Tuning an antibody against a hemerythrin-like protein

The starting design is an antibody Fv that lies across the helices of a hemerythrin-like domain-containing protein from a Desulfobulbaceae bacterium. All structures and binding outcomes here are computed predictions, and none comes from an assay.

Target: MNTISIHWTPDLAVGITEIDDQHRQLFSLLADFYTNLQKGAGRDVLAKMLEDLMTYAGQHFIAEEAYLKDHPDLAQHRQQHYSFIKQMNQFERDYLLGNISLSVDMVKYVTNWLQGHISDIDKEFFSSMQSKAE

Starting design: VH: EVKLEESGGGLVQPGGSMKLSCAASGFYFGRHSFNWVRQSPEKGLEWVAEIRNKRNNYAIYYAESVKERFTILRDDSKSSVYLQMNSLRAEDTGIYYCSRAFSYGGVGPLFPLDVWGAGTTVTVSS VL: DIQMTQSPTSLSASVGETVTITCRTSENIDDYLTWYQQKQGKSPQVLVYNAAFLEDGVPSRFSGSGSGTQYSLKINSLQPEDFGTYYCQHISSSTTTFGGGTKLEIK

The predicted pose of the binder on its target:
Amino acid sequence: MNTISIHWTPDLAVGITEIDDQHRQLFSLLADFYTNLQKGAGRDVLAKMLEDLMTYAGQHFIAEEAYLKDHPDLAQHRQQHYSFIKQMNQFERDYLLGNISLSVDMVKYVTNWLQGHISDIDKEFFSSMQSKAE
Amino acid sequence: EVKLEESGGGLVQPGGSMKLSCAASGFYFGRHSFNWVRQSPEKGLEWVAEIRNKRNNYAIYYAESVKERFTILRDDSKSSVYLQMNSLRAEDTGIYYCSRAFSYGGVGPLFPLDVWGAGTTVTVSS
Amino acid sequence: DIQMTQSPTSLSASVGETVTITCRTSENIDDYLTWYQQKQGKSPQVLVYNAAFLEDGVPSRFSGSGSGTQYSLKINSLQPEDFGTYYCQHISSSTTTFGGGTKLEIK
């Protein structure tokens, strides 16, 4: 069994309860998708799960950008969200067209993106905001 | 290939009505909001209307200049967008473009109009 | 509604020159500004989104800058394919507004 580690860890906490809960939920949705992929779930089931994941990601990006409204690098943060959505749209299109043996590749991409985005960008931005808030 | 194709333009008298259509293909229609944008030599590009996706309760927004005269519609089962235009005026003359933007999770993140059709021409003339 | 003032309305320049187009807004738009290029007879295409970020496939000679109420598009070392009309656009949660356009013509 080839296993991808899909879990939120405490070192990913950004210190805002709403955002940390949303990060945990994103990892949970991805882990559920991967579990069903490994169980050989049908295309319609996996497509619905992917739709739910992307809907939640969009809602999360909205909430995250609202918290960062006054951050000087908000535009760079939005750019990363847009790039992620474009890449996921491409994965979803390829999956629905049957061109993809690669739902595992998508899971790897999303896992790495979430971990990198949270640890390298979200933590820096939210930490910067907390040091300025008084 | 990601594509938007407008149709239904033509000549119409002032006070008349016209319905424009936009057929989408090559992408997941339900991930996007759709916009009508028109263009004239006098005003350049002018936003007309937006209809958002099901996750955003099909929210609809209009430019003040067309409010109560125009109706934007979408039919996700046909991957199509429509603009019903009533009480047409000379200033409604122009090229009408259909365009899309990503629409995830409500009222933001806000996304650019990344794909446009070639446009359909509407001429309002007596 | 947010007023978008784009300047200049038209601009003549030679291949190889650097030009700057400006878009001013009547209030802070939080960098929700997009620049579009429209070549004659074609529909608009995204160049820059979120004020400063290049859309995929756009040459690096294009750059966007600005914040608050003033934004600029800079085109370094103009090429023949860069001539056309440029529009700025503000996107909000309920409305969107385009600038009046800048026609960039060969000198």

H: and L: mark the antibody's heavy and light chains, each numbered sequentially, and unprefixed residues belong to the target. CDR-H3 sits in the middle, with H:Phe102, H:Tyr104 and H:Pro109 covering a stretch that includes Phe61, Ile62, Tyr82 and Ile85. CDR-H1 reaches toward Glu92, Arg93 and Leu96, while the light chain runs from Ala75 to Lys86. Each round mutates the best design so far, the incumbent.

Round 1 tries L:Y32A/L:Y49D, and the modeled complex suggests much looser binding. L:Tyr32 in CDR-L1 hydrogen-bonds to and leans on Arg78, while the framework residue L:Tyr49 rests against Gln79 and Tyr82. With both rings gone, the variant has no reliable pose, and the blame cannot be divided.

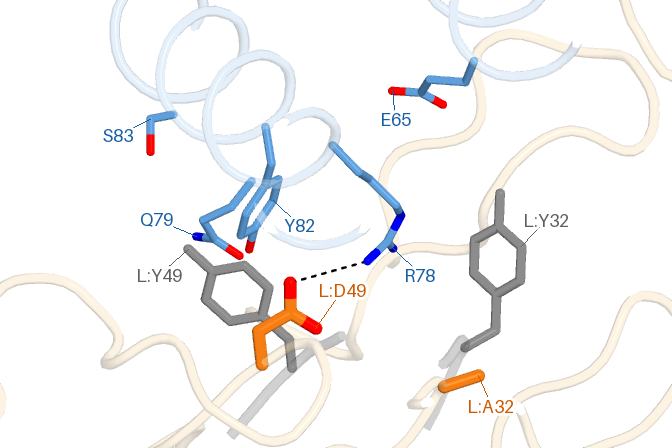
L:Y32A/L:Y49D near Arg78, Gln79 and Tyr82, with old side chains in gray, new ones in orange and target residues in blue. The close-ups each come from a single predicted structure, whose polar contacts are dashed; the discussion ignores those that don't recur across predictions.

Round 2 tests L:F53D, and the predicted outcome is a large loss. L:Phe53 in CDR-L2 covers Ala75, Gln76 and Gln79. A short, charged aspartate probably cannot replace that flat surface, and the antibody's placement becomes uncertain.

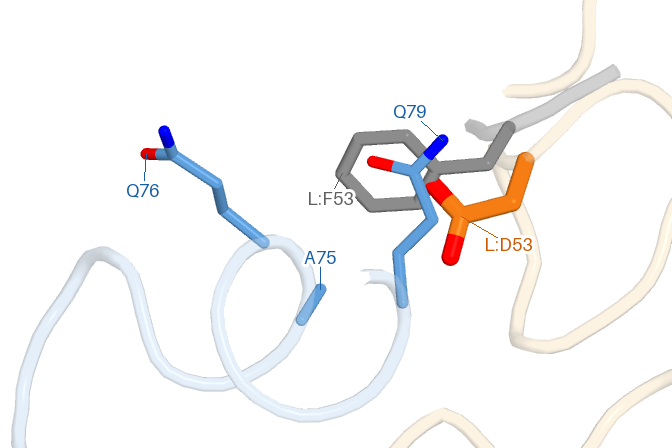
L:F53D beside Ala75, Gln76 and Gln79.

In round 3, H:R31N/H:P109F gives weaker predicted binding than the incumbent. H:Arg31 touches Glu51 and forms a salt bridge with Glu92, and H:Pro109 fits against Phe61, Ile62 and Glu65. Lost charge or added bulk could be responsible, but there is no dependable pose to inspect.

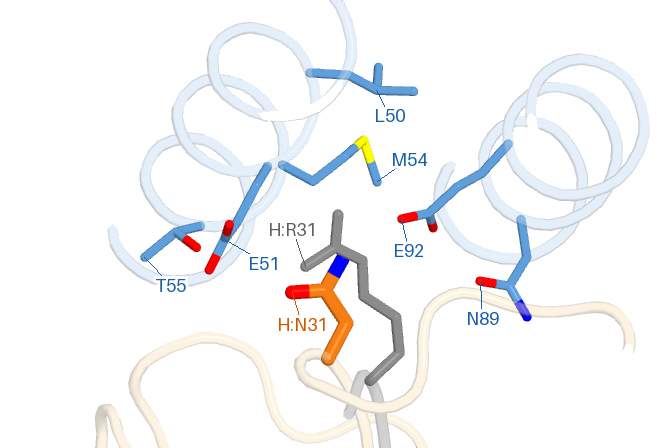
H:R31N with Glu51, Asn89 and Glu92 among its neighbors.

Round 4's H:Y28W/L:N50Y variant looks like a better binder in the model. H:Trp28 keeps the tyrosine's contacts with Glu92 and Leu96 and extends to Ala47. L:Tyr50 settles against Arg78 and Tyr82, where the asparagine only grazed Arg78 and Gln79. Either larger ring may help by covering more surface, and both carry forward.

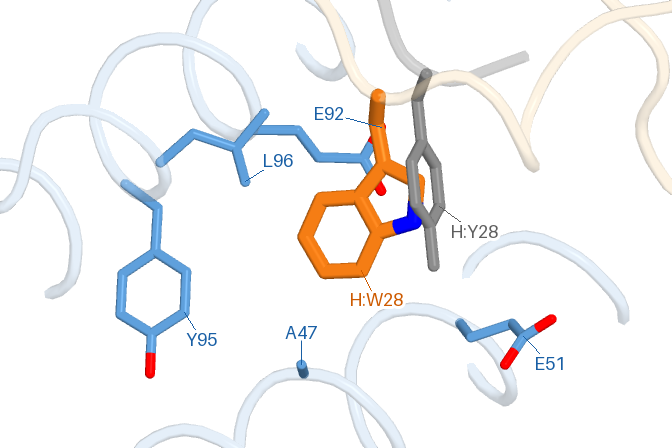
H:Y28W near Ala47, Glu92 and Leu96.

In round 5, H:G26D/L:F53K severely undermines the predicted interaction. Beforehand, the H:Gly26 backbone hydrogen-bonds to Arg93 and L:Phe53 lies on Ala75 and Gln79. Afterward, no convincing pose emerges. Round 2 makes the missing phenylalanine a suspect, though H:Asp26 may contribute.

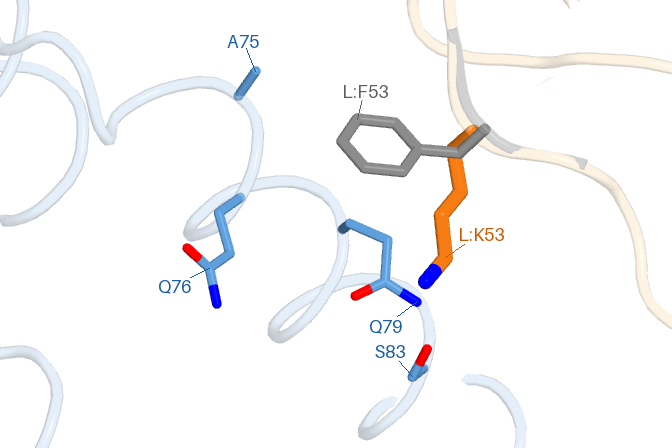
L:F53K laid onto the earlier design's pose, near Ala75, Gln76 and Gln79.

Round 6 brings H:F27L/L:E55D, and the model suggests no real change in binding. H:Leu27 only brushes Leu96, as the phenylalanine does, and L:Asp55 preserves the glutamate's salt bridge with Lys86. These conservative swaps leave the chemistry much as it was, and the incumbent stays.

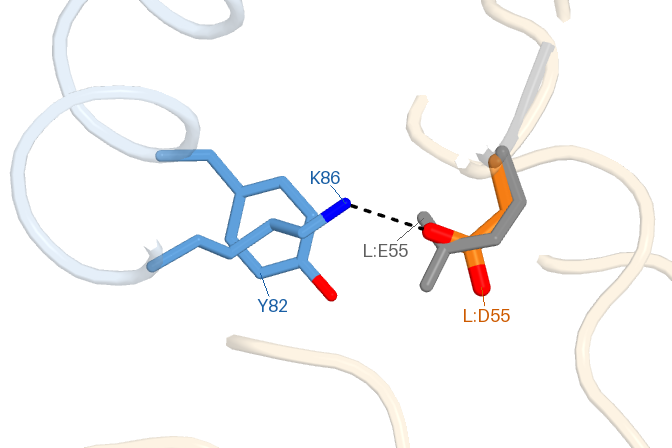
L:E55D beside Tyr82 and Lys86.

For H:P112N in round 7, the predicted outcome is a large gain. The CDR-H3 proline simply rests against Tyr82, whereas asparagine hydrogen-bonds to it. H:Tyr104 also picks up Phe61 and a hydrogen bond to Glu65, although H:Gly26 loses its bond to Arg93. Replacing the rigid proline may let the loop seat better. This becomes the incumbent.

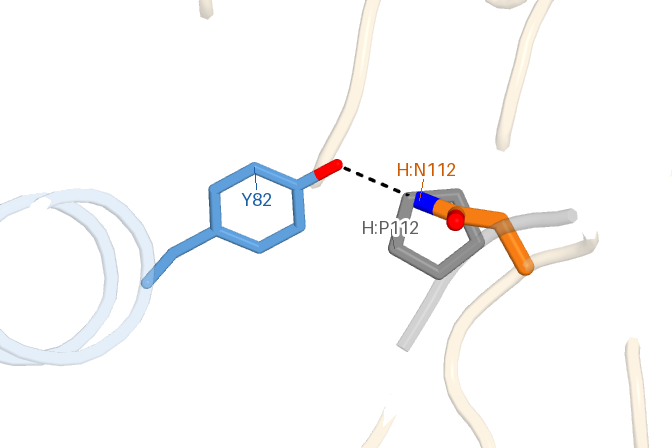
H:P112N next to Tyr82.

Round 8 assesses L:Y32R/L:Y49F, whose predicted binding is on par with the incumbent's. L:Phe49 keeps the tyrosine's packing on Gln79 and Tyr82. L:Arg32 gives up the hold on Arg78, but L:Asp30 gains a salt bridge there, perhaps compensating. In hindsight, losing the ring at L:49 may have mattered more in round 1. Neither mutation is kept.

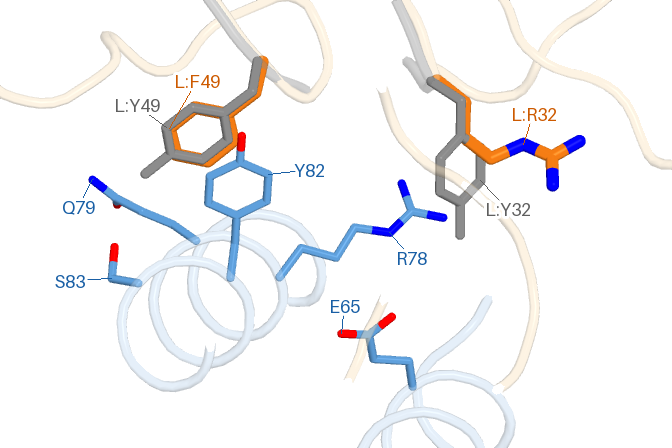
L:Y32R/L:Y49F near Glu65, Arg78, Gln79 and Tyr82.

Round 9's H:Y104N variant is predicted to be a far worse binder. H:Tyr104 lies among Gly58, Phe61, His81 and Ile85 and hydrogen-bonds to Glu65. Asparagine makes no lasting contact, and H:Val107 loses Thr55 and Gln59 too. The ring appears to anchor the loop.

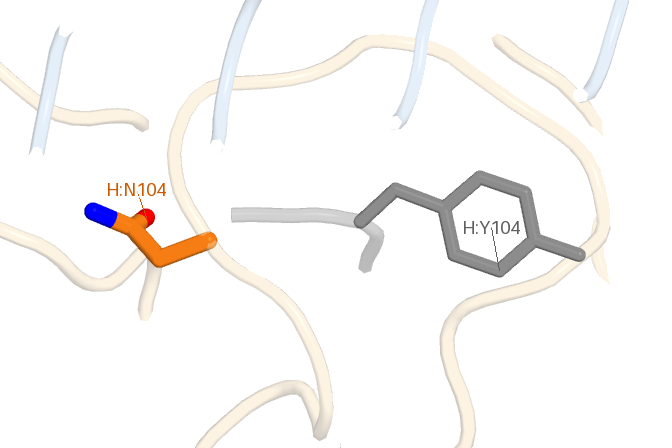
H:Y104N with the old binder laid onto the new pose and no target residue close enough to draw.

Round 10's reversion, L:Y50N, leaves the predicted interaction undisturbed. The tyrosine's packing against Arg78 and Tyr82 dwindles to a light touch at no evident cost. That points to H:Trp28 as the likelier source of round 4's gain, though the background has since changed. The incumbent keeps L:Tyr50.

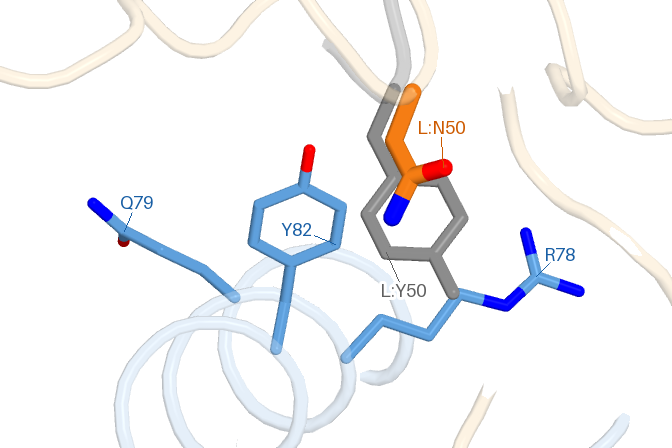
L:Y50N beside Arg78, Gln79 and Tyr82.

With H:Y104D in round 11, the modeled complex suggests far looser binding. Aspartate holds none of the tyrosine's contacts, and the hydrogen bond from H:Asn112 to Tyr82 disappears. Repulsion from Glu65 is possible, but neutral asparagine also fares badly, so the missing ring is the simpler explanation.

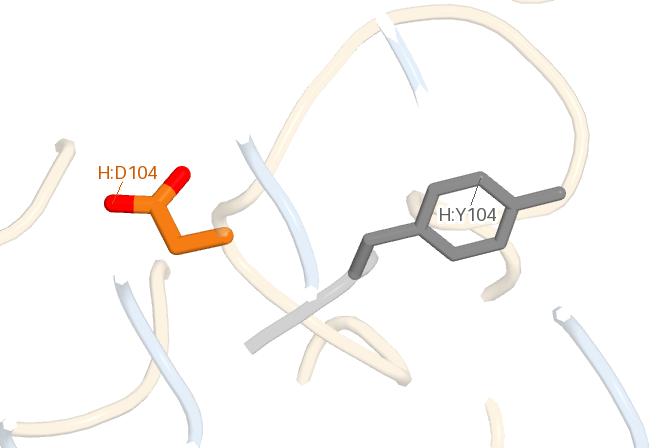
H:Y104D with the old binder laid onto the new pose and no target residue near enough to show.

Round 12 tries H:G26E/L:D30N, and the predicted outcome is a gain. Where glycine only skims Arg93 and Leu96, H:Glu26 forms a salt bridge with Arg93 and packs against Leu97. L:Asn30 retains the aspartate's backbone hydrogen bond to Arg78. The new charge pair is a plausible cause, but it is not tested alone. Both mutations join the incumbent.

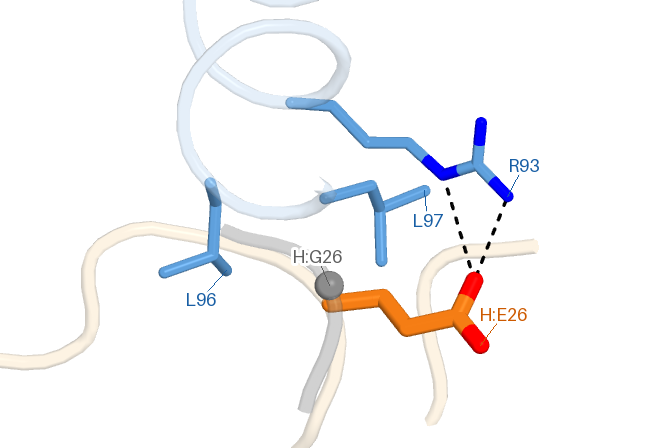
H:G26E near Arg93, Leu96 and Leu97.

In round 13, H:F27L/H:N112K has much weaker predicted binding. H:Phe27 hardly engages Leu96, while H:Asn112 supplies the hydrogen bond to Tyr82. The variant finds no trustworthy pose. Since H:F27L was tolerated in round 6, suspicion falls on the long, positive lysine.

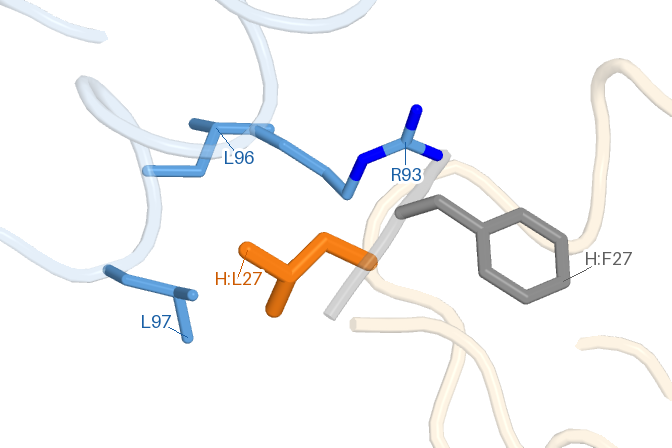
H:F27L beside Arg93, Leu96 and Leu97.

Round 14's H:V107H variant looks like a worse binder in the model. Valine nestles against Thr55, Gly58 and Gln59, whereas histidine keeps only Gln59, and H:Tyr104 loses touch with Ile85. The larger, more polar ring probably fits this stretch of helix less snugly.

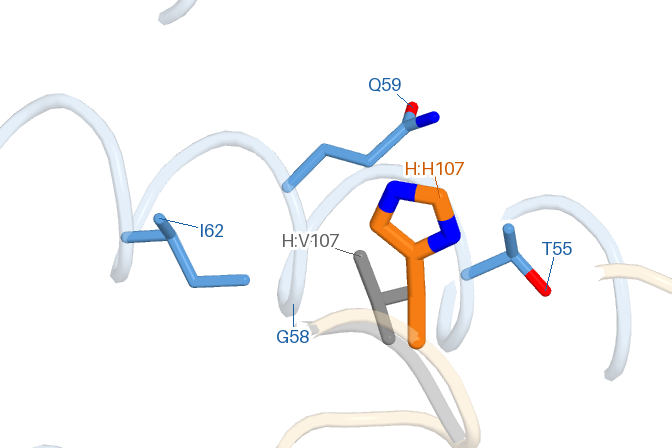
H:V107H near Thr55, Gly58, Gln59 and Ile62.

In round 15, H:N112D/L:N30I undermines the predicted interaction. H:Asp112 still hydrogen-bonds to Tyr82 and also packs against it, while L:Ile30 loses the backbone bond to Arg78. That lost bond or the new charge at H:112 could explain the drop, and this pairing cannot separate them.

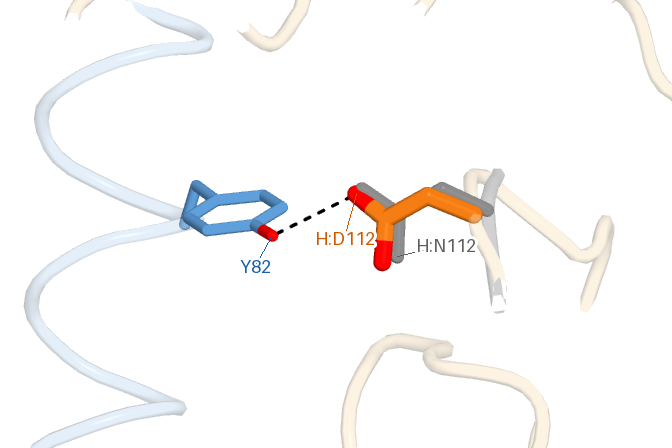
H:N112D next to Tyr82.

Round 16 tests H:N112S, and the modeled complex suggests looser binding. Serine makes only glancing contact with Tyr82, apparently too short to keep the asparagine's hydrogen bond. L:Asn30 also loses its bond to Arg78.

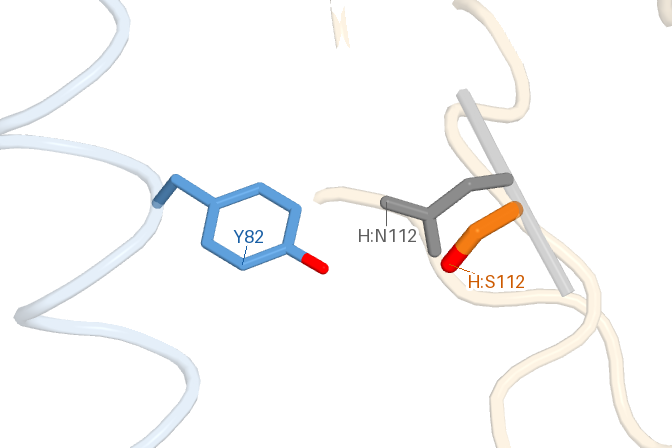
H:N112S beside Tyr82.

The best design overall is the one from round 12, carrying H:G26E/H:Y28W/H:P112N/L:D30N/L:N50Y. It has a confidently modeled interface and is predicted to bind far better than the start.

Final design: VH: EVKLEESGGGLVQPGGSMKLSCAASEFWFGRHSFNWVRQSPEKGLEWVAEIRNKRNNYAIYYAESVKERFTILRDDSKSSVYLQMNSLRAEDTGIYYCSRAFSYGGVGPLFNLDVWGAGTTVTVSS VL: DIQMTQSPTSLSASVGETVTITCRTSENINDYLTWYQQKQGKSPQVLVYYAAFLEDGVPSRFSGSGSGTQYSLKINSLQPEDFGTYYCQHISSSTTTFGGGTKLEIK

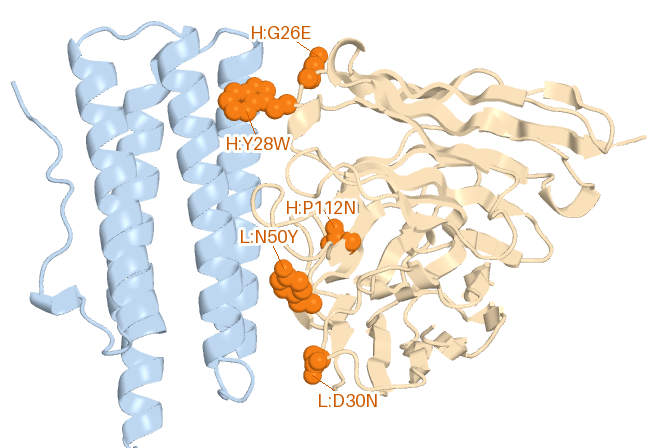
The whole final complex, with the target in pale blue, the binder in pale orange and side chains that differ from the start as orange spheres.

Against this target, the predictions favor a CDR-H3 with tyrosine at H:104 to cover Phe61 and Ile85 and bond to Glu65, compact valine at H:107 against Gly58, and asparagine at H:112 to bond to Tyr82. On the light chain they favor phenylalanine at L:53 over Ala75 and Gln79 and, less certainly, an aromatic ring at L:49. Tryptophan at H:28 near Leu96 and glutamate at H:26 facing Arg93 also appear useful, though each arrived with a partner mutation.

The favored design also pairs H:Arg31 with Glu92 and keeps an acid at L:55 for Lys86, while H:27, L:32 and L:50 seem more forgiving. The predictions argue against small polar residues at H:104, a charge in place of L:Phe53, histidine at H:107, and proline, serine or probably lysine at H:112.